Side-chain chemistry of a minibinder for a Pit accessory protein

A largely helical surface that mixes oily and charged side chains poses a chemical problem: a binder must cover the hydrocarbon without stripping polar groups of water and leaving them unpaired. The site studied here, on the Pit accessory protein of Jeotgalibaca dankookensis, sets leucine, phenylalanine, methionine and isoleucine among glutamates, lysines and asparagines. All structures and binding outcomes described here come from computation, not from experiment.

The target sequence, possibly one domain of the protein, is: MCSTLLKKKKRKILLILELLRNFSLLMAEATDFLAANLKNYQLDELENELNEMKKIEVVANDKKQATLDFLYQDFLPPIERPDILEITQALNTLLGTVSSDILARLDRYQVKTIEPDVFVLVEVLKQGSDKTLALTKELIHFKHPEKLLALMKDINSLVRRGYALHHQAIKKMMHNENDAIVVFSYSNIYEGFNRSWHALERLTRAVEAMIIQNT

The starting binder, 67 residues long, is: SEFVDLIKTAKNKDELLKQFKPLYEKKKKKYGGDERFKRRMRFIFYLAKYVFNFDEDEFKEFPKEFS

Computed backbone of the complex, before any changes:
Amino acid sequence: MCSTLLKKKKRKILLILELLRNFSLLMAEATDFLAANLKNYQLDELENELNEMKKIEVVANDKKQATLDFLYQDFLPPIERPDILEITQALNTLLGTVSSDILARLDRYQVKTIEPDVFVLVEVLKQGSDKTLALTKELIHFKHPEKLLALMKDINSLVRRGYALHHQAIKKMMHNENDAIVVFSYSNIYEGFNRSWHALERLTRAVEAMIIQNT
Amino acid sequence: SEFVDLIKTAKNKDELLKQFKPLYEKKKKKYGGDERFKRRMRFIFYLAKYVFNFDEDEFKEFPKEFS
């Protein structure tokens, strides 16, 4: 591969990694936005918030697709294309969950009060978002992966805690709640958080695959 | 919002910033004390950073209360 093509290839890698980092910043801000909406919860404002969040998601997804199209058309990337695709898909699922999906579930079921366990789940999600940002910042060092592996271990621990909290929230509700509509509604809301734990697992698996491919 | 529409339609960083600044100053004058406005604008600026791939030096040129 000639020196000019190698320089263009390196520049494209740096652009892709910068986009992933900026997307993770956007996701961390979305998580803070979710937390604020739940703390100062106003059911009658939810539809307006959702309309804005859905517009933001469309714009973010359009950028993602344009980046993937650019990656596919012009040259062979040094990072395997399936690894980048899996990372971006996991990040996109995380963004969708924190920016709109949980709020959409609250609006769909016209939930009037936020259960305390929701705030515990949001805190785990915020820690997951912070670790995801740290992970994407570290991706440039994938050939020397000790720090990446430590961050992935931390994320996997948060995922286990997230699933355990979901299990306990459902168990508590089945024991203590007599209103079937509330049980149905909150089962659906708690399932929205499970999408995030699954996406974090996808993320760590995709980064692990990238490390293996490049050692 | 008008900000998200601008991010969608702006051709480049310079066009975006040219249109964002007067709109932001107008909305800040009306809503600047509102924490909800501040959080929405912070989120929207990170969307712009993602869409146009502003680097950290370029992103510092956004309104200071968000950088």
């Amino acid at each position: 591969m000639c020196s000019t093509l190698l320089k263009k290839k390196k520049r494209k890698i740096l652009l892709i990694l910068e986009l992933l980092r900026n997307f993770s910043l956007l996701m961390a801000e979305a998580t803070d936005f979710l937390a604020a909406n739940l703390k100062n919860y106003q059911l009658d404002e939810l539809e307006n918030e959702l309309n804005e969040m859905k517009k933001i998601e469309v714009v973010a997804n359009d950028k993602k697709q344009a980046t993937l199209d650019f990656l596919y058309q012009d040259f062979l990337p040094p990072i395997e294309r399936p690894d980048i695709l899996e990372i971006t898909q996991a990040l996109n699922t995380l963004l969708g969950t924190v920016s709109s999906d949980i709020l959409a579930r609250l609006d769909r079921y016209q939930v009037k009060t936020i259960e305390p366990d929701v705030f515990v789940l949001v805190e785990v999600l915020k820690q997951g978002s912070d670790k995801t940002l740290a992970l994407t910042k570290e991706l440039i060092h994938f050939k020397h992966p000790e720090k990446l592996l430590a961050l992935m271990k931390d994320i996997n621990s948060l995922v286990r805690r997230g699933y355990a909290l979901h299990h306990q929230a459902i168990k508590k509700m089945m024991h203590n709640e007599n209103d079937a509509i509330v049980v149905f509604s909150y089962s659906n809301i708690y399932e929205g958080f499970n999408r995030s734990w699954h996406a974090l697992e996808r993320l760590t698996r995709a980064v692990e695959a990238m490390i293996i491919q490049n050692t | 919002s008008e900000f998200v529409d601008l991010i969608k339609t702006a051709k480049n960083k310079d066009e975006l910033l040219k249109q964002f600044k007067p709109l932001y100053e107008k909305k800040k004058k009306k809503y600047g004390g509102d924490e909800r406005f501040k959080r929405r604008m912070r989120f929207i600026f990170y969307l712009a950073k993602y869409v146009f791939n502003f680097d950290e030096d370029e992103f510092k040129e956004f309104p200071k209360e968000f950088s």

The binder lays its third helix along the site, with its first helix alongside. Mutations always refer to the binder. Each mutant is made from, and compared with, the best design so far, called the template.

The first mutant combines S1N, R40H and Y50D. Ser1 hydrogen-bonds to target Glu52, while Arg40 rests on target Phe33 and forms a salt bridge with Glu49. Tyr50 sits among the target's Leu19, Asn22, Phe23, Leu26, Ala60 and Lys63, hydrogen-bonding to the Lys64 backbone. The combination is predicted to impair binding severely, and no reliable complex emerges. Burying a carboxylate and losing a salt bridge could both contribute.

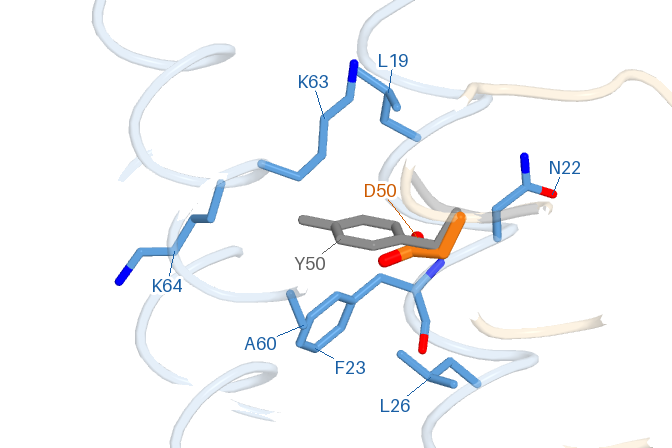
Y50D, overlaid on the template pose near target Leu19, Phe23, Leu26 and Lys64, with the old side chain gray, the new one orange and target residues blue. Throughout, dashed lines are the polar contacts of just the one model drawn; a bond that most other predictions lack is treated as absent in the text.

R40A and D55N alter the arginine paired with target Glu49 and a loop aspartate with no steady target contact. This mutant is expected to be a much weaker binder, and its placement is uncertain. Losing the arginine's charge and reach is the likelier cause.

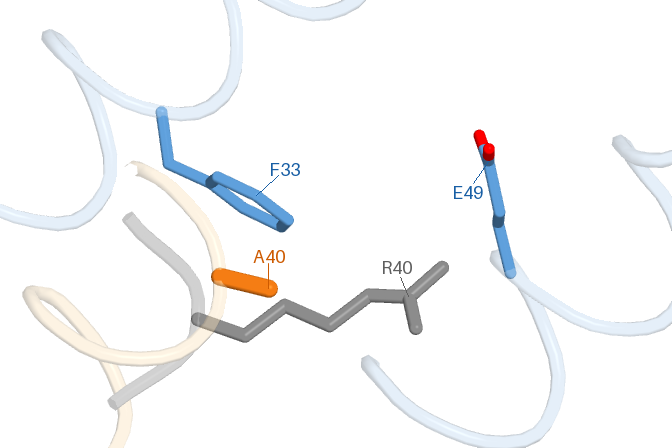
R40A beside target Phe33 and Glu49.

R39A and F43Y come next. Arg39 lies against target Phe33 and Ala36, and Phe43 against target Leu26, Glu29, Ala30, Met53 and Ile56. The pair is predicted to improve binding and becomes the template. Ala39 touches only Phe33, while Tyr43 keeps the old ring's contacts and adds Phe33. A smaller neighbor may let the ring settle more fully, though the two effects cannot be separated.

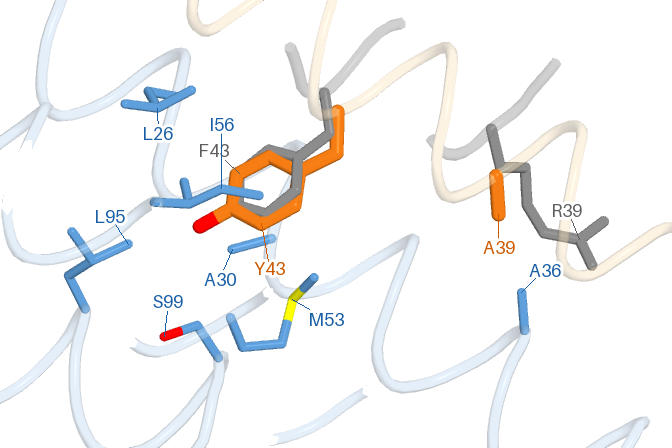
F43Y and R39A with target Leu26, Ala36, Met53, Ile56 and Ser99.

In I44L and Y46R, the isoleucine grazes target Glu52 and Ile56, and the tyrosine lies on target Leu25 and Glu29. Predicted binding is essentially unchanged, so the template stays. Leu44 now meets Ile56 and Arg46 adds Leu26, but the binder's Val4 loses Ile56, so gains and losses may cancel.

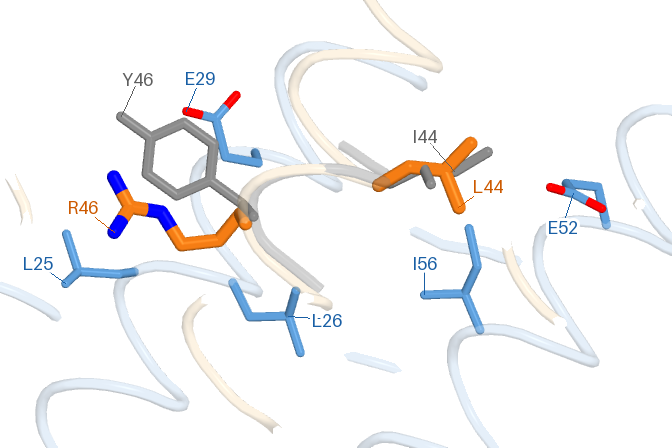
Y46R and I44L near target Leu25, Leu26, Glu29 and Ile56.

Y46R returns with V4I and P63V. Besides the tyrosine on target Leu25 and Glu29, this replaces a valine touching target Lys55 and Ile56 and a proline with no lasting target contact. The mutant is expected to be a stronger binder, and all three mutations are kept. Ile4 extends to target Glu52, Arg46 again reaches Leu26, and the binder's Tyr43 gains a hydrogen bond to target Ser99. Val63 stays off the interface. Fuller packing by isoleucine is a plausible contributor, but is not tested alone.

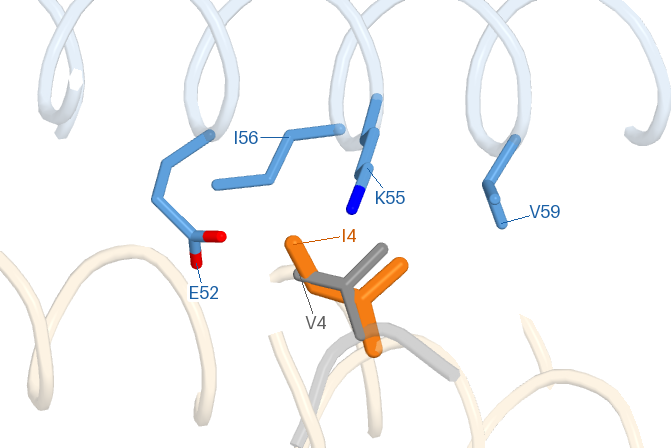
V4I against target Glu52, Lys55, Ile56 and Val59.

F20Y and R42H change a phenylalanine away from the interface and an arginine that forms a salt bridge with target Glu29. Together they are predicted to boost binding, giving a new template. His42 both touches and hydrogen-bonds to Glu29, and the binder's Arg46 takes over the salt bridge. One arginine and a compact donor may serve this carboxylate better than two competing arginines. Tyr20 makes no steady target contact, though it could act through the fold.

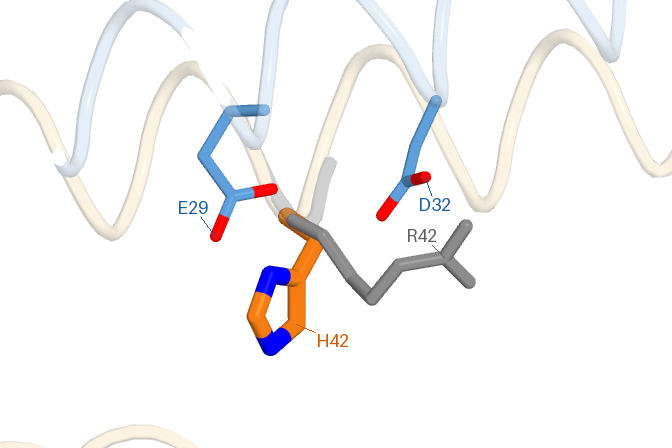
R42H beside target Glu29 and Asp32.

H42R and Y43L replace that histidine on target Glu29 and the tyrosine that spans the target's hydrophobic patch to Ser99. Binding is predicted to diminish. Arg42 regains its salt bridge, and Leu43 touches the same patch but cannot bond to Ser99. Leucine probably also fills the space less completely than a ring.

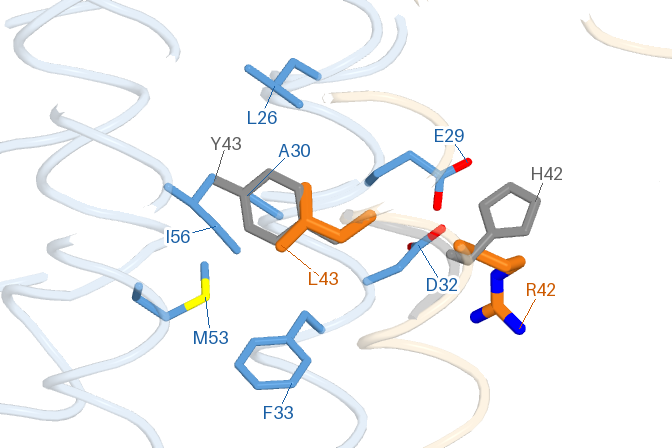
Y43L and H42R with target Leu26, Glu29, Phe33 and Met53.

R40D and Y50L act on the arginine paired with target Glu49 and the tyrosine lodged near target Leu19 and Phe23. A far weaker binder is expected, with no dependable docking arrangement. Aspartate would face a like charge, and leucine offers neither the ring nor its hydroxyl.

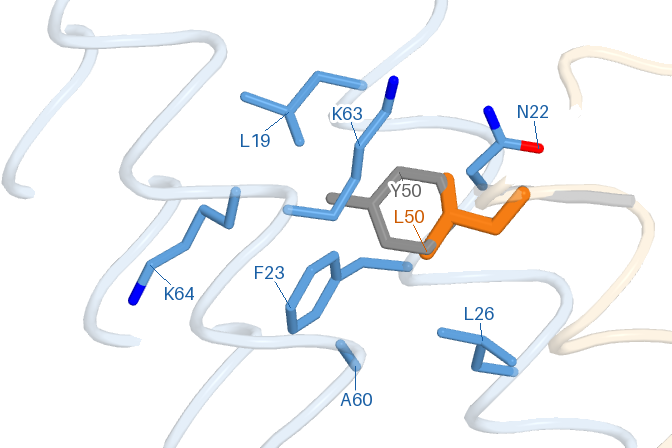
Y50L, overlaid on the template pose, among target Leu19, Phe23, Leu26 and Lys64.

The next mutant carries L47V, Y50D and N53W. Leu47 covers target Leu26, Ile56, Val59 and Ala60, Tyr50 occupies the adjoining pocket, and Asn53 brushes target Lys63. These mutations are predicted to diminish binding sharply. Val47 keeps only Ile56 and Ala60, Asp50 reaches only target Asn22, and Trp53 remains marginal. The shorter side chains apparently leave much of the hydrophobic surface uncovered.

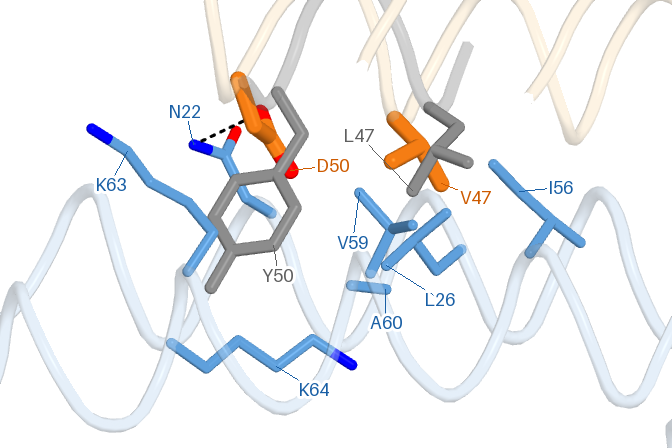
Y50D and L47V near target Asn22, Leu26, Ile56 and Ala60.

Y43L is then paired with E56D, changing the tyrosine bonded to target Ser99 and a glutamate that skims target Leu25. The pair is predicted to impair binding greatly. Asp56 gains a salt bridge with target Arg21, but the Ser99 bond disappears, and the binder's Lys49 loses target Glu18 and sits near the like-charged Arg21. The new ion pair seems poor compensation.

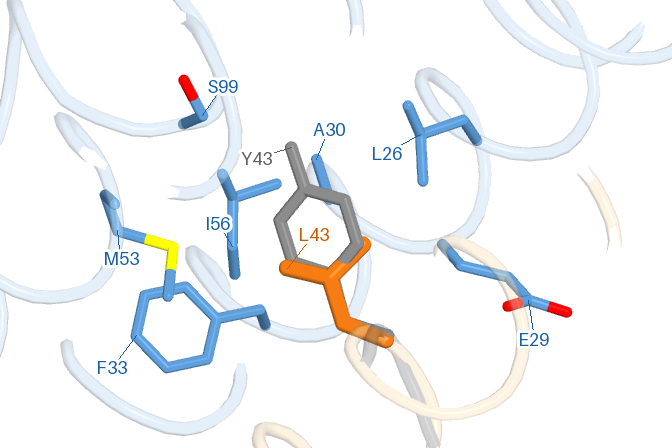
Y43L among target Leu26, Phe33, Met53, Ile56 and Ser99.

Y43L and Y50F replace the tyrosines that hydrogen-bond to target Ser99 and the Lys64 backbone. This mutant is expected to bind more weakly. Both bonds go, and Phe50 keeps most of its pocket but loses target Leu26. The decline is milder than in mutants with aspartate or leucine at position 50, suggesting that the ring itself matters, although the accompanying mutations differ.

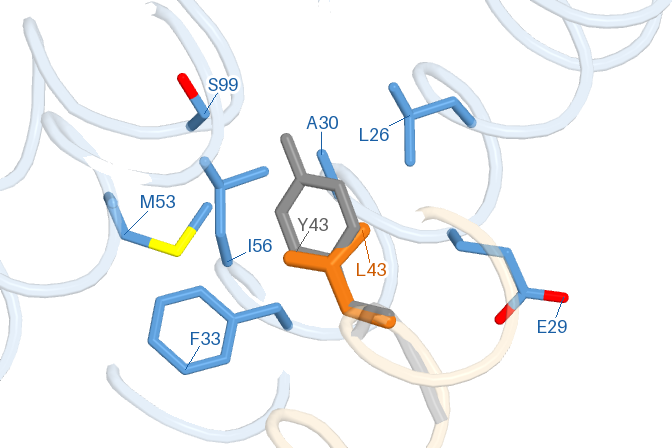
Y43L with target Leu26, Ala30, Phe33 and Ser99.

E35Y and V51Q lie toward opposite ends of the third helix. Glu35 makes only glancing contact with target Ala36 and Asn40, and Val51 bonds through its backbone to target Lys63. A large loss of binding is predicted. Tyr35 rests on Asn40 and Gln51 preserves the backbone bond, while the binder's Arg36 loses its salt bridge to target Glu45. These shifts do not readily explain so large an effect.

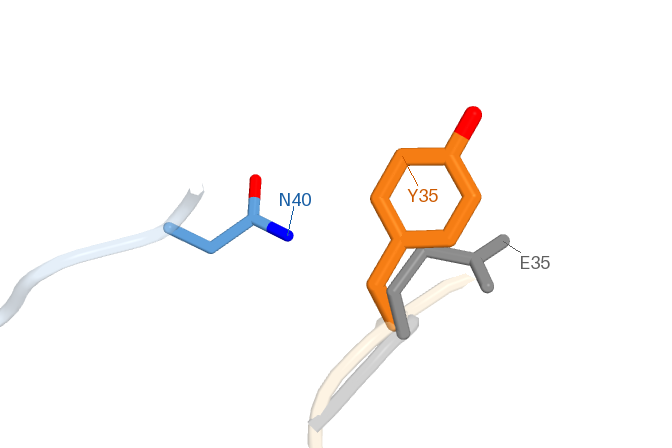
E35Y beside target Asn40.

With I7W and R36N, the isoleucine being replaced hardly reaches target Val59. The arginine lies along target Ala36, Asn37, Asn40 and Gln42, bonding to the Asn40 backbone and pairing with Glu45. The result is expected to be a much weaker binder, and no convincing complex forms. Asparagine lacks arginine's length and charge, and tryptophan may crowd the binder's own helices.

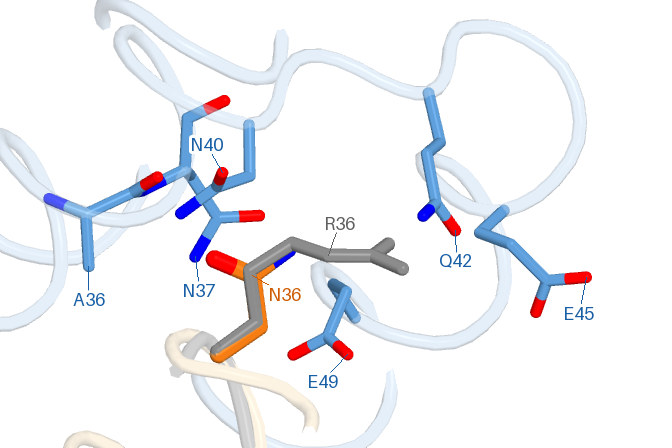
R36N near target Asn37, Asn40, Gln42 and Glu45.

E35D and R36E alter the glutamate at the edge of target Asn40 and the arginine paired with target Glu45. They are predicted to impair binding heavily, leaving the pose unresolved. Reversing the charge beside target Glu45 and Glu49 probably turns attraction into repulsion.

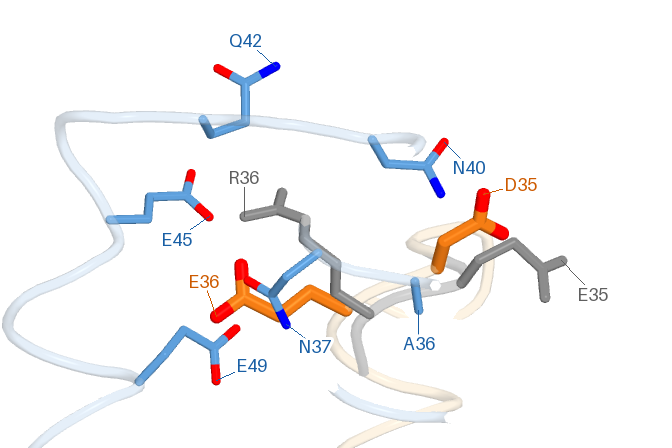
R36E and E35D, overlaid on the template pose, near target Asn40, Glu45 and Glu49.

A39P and R46P replace the alanine on target Phe33 and the arginine that crosses target Leu25 and Leu26 to pair with Glu29. Predicted binding falls steeply, and the binder cannot be placed with confidence. Proline lacks a backbone amide hydrogen, so two prolines probably distort the main binding helix.

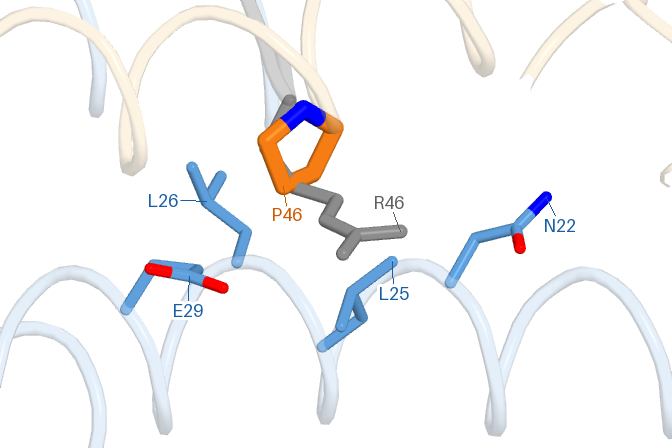
R46P near target Leu25, Leu26 and Glu29.

R36I and A39R again change the arginine paired with target Glu45 and the alanine on target Phe33. The mutant is predicted to bind far less well. Both new side chains touch target Phe33 and Ala36, but isoleucine can supply neither the salt bridge nor the hydrogen bond to the Asn40 backbone. Hydrophobic contact seems an inadequate substitute at this polar rim.

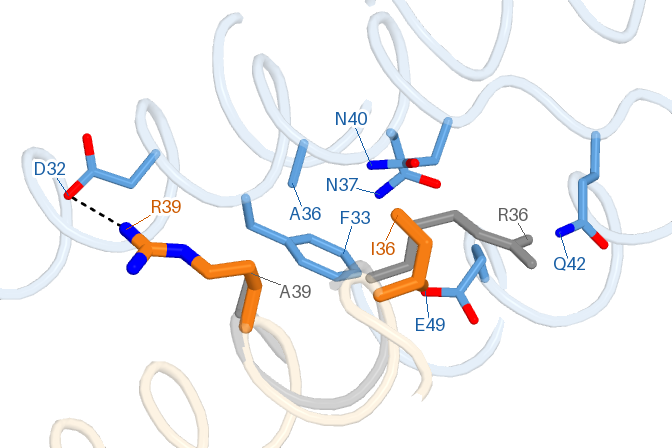
R36I and A39R with target Phe33, Ala36, Asn37 and Asn40.

Y43M and V51L exchange the tyrosine reaching target Phe33 and Ser99 and the valine whose backbone bonds to target Lys63. They are predicted to diminish binding greatly. Met43 misses both Phe33 and Ser99, and Leu51 leans on Lys63 without the backbone bond. A flexible chain may be a poor replacement for the ring, though either mutation could contribute.

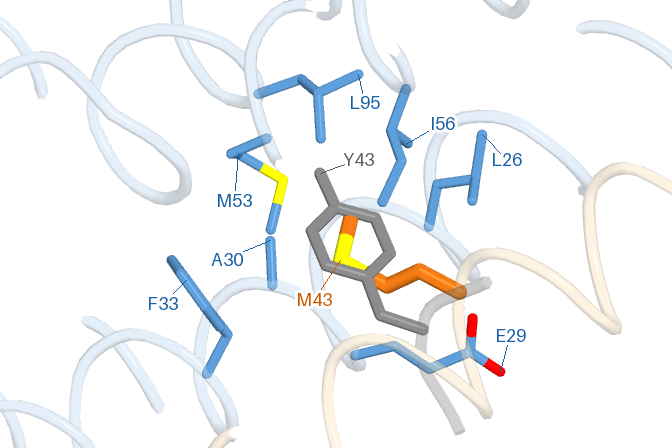
Y43M among target Leu26, Phe33, Met53 and Ile56.

A39R and Y43F restore starting residues in place of the alanine on target Phe33 and the tyrosine bonded to target Ser99. A much weaker binder is expected. Phe43 retains the packing but lacks the hydroxyl, Arg39 regains target Ala36, and the binder's Arg36 draws away from target Asn37 and Asn40. This supports Ala39 and Tyr43 as a pair without dividing the credit.

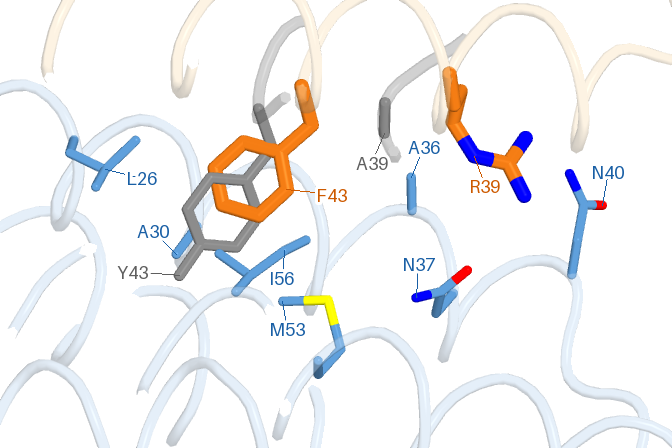
Y43F and A39R near target Leu26, Ala36, Asn40 and Met53.

The best design overall carries V4I, F20Y, R39A, R42H, F43Y, Y46R and P63V. It is predicted to bind far more strongly than the starting design, through a confidently modelled interface.

Its sequence is: SEFIDLIKTAKNKDELLKQYKPLYEKKKKKYGGDERFKARMHYIFRLAKYVFNFDEDEFKEFVKEFS

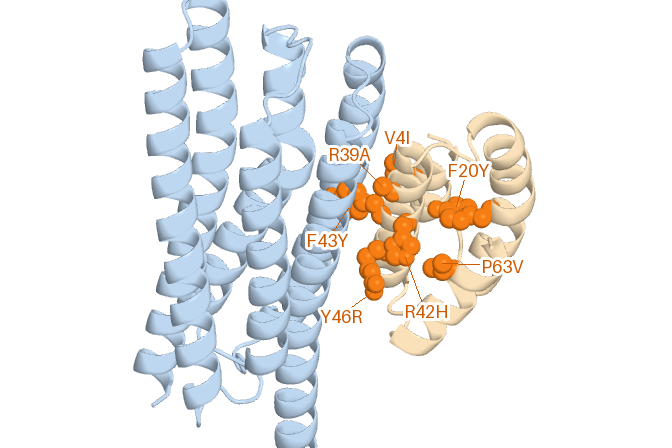
The final complex, with the target pale blue, the binder pale orange and side chains that differ from the start as orange spheres.

The predictions favor an intact helix that presents a hydrophobic stripe with polar anchors, although every inference rests on combined mutations. Tyrosines at binder positions 43 and 50 cover the target's nonpolar surface and hydrogen-bond to Ser99 and the Lys64 backbone. Between them, leucine at 47 spans target Leu26 to Ala60, while isoleucine at 4 adds packing around target Ile56. A small residue at 39 suits the tyrosine at 43.

Along the acidic rim, the predictions favor arginines at binder positions 36, 40 and 46, facing target Glu45, Glu49 and Glu29 respectively, with histidine at 42 sharing Glu29. They disfavor acidic or neutral replacements at 36 and 40, nonaromatic residues at 43 and 50, loss of the tyrosine hydroxyls, and prolines within the binding helix. Valine at 51 is best retained, since both replacements occur in mutants predicted to bind much more weakly.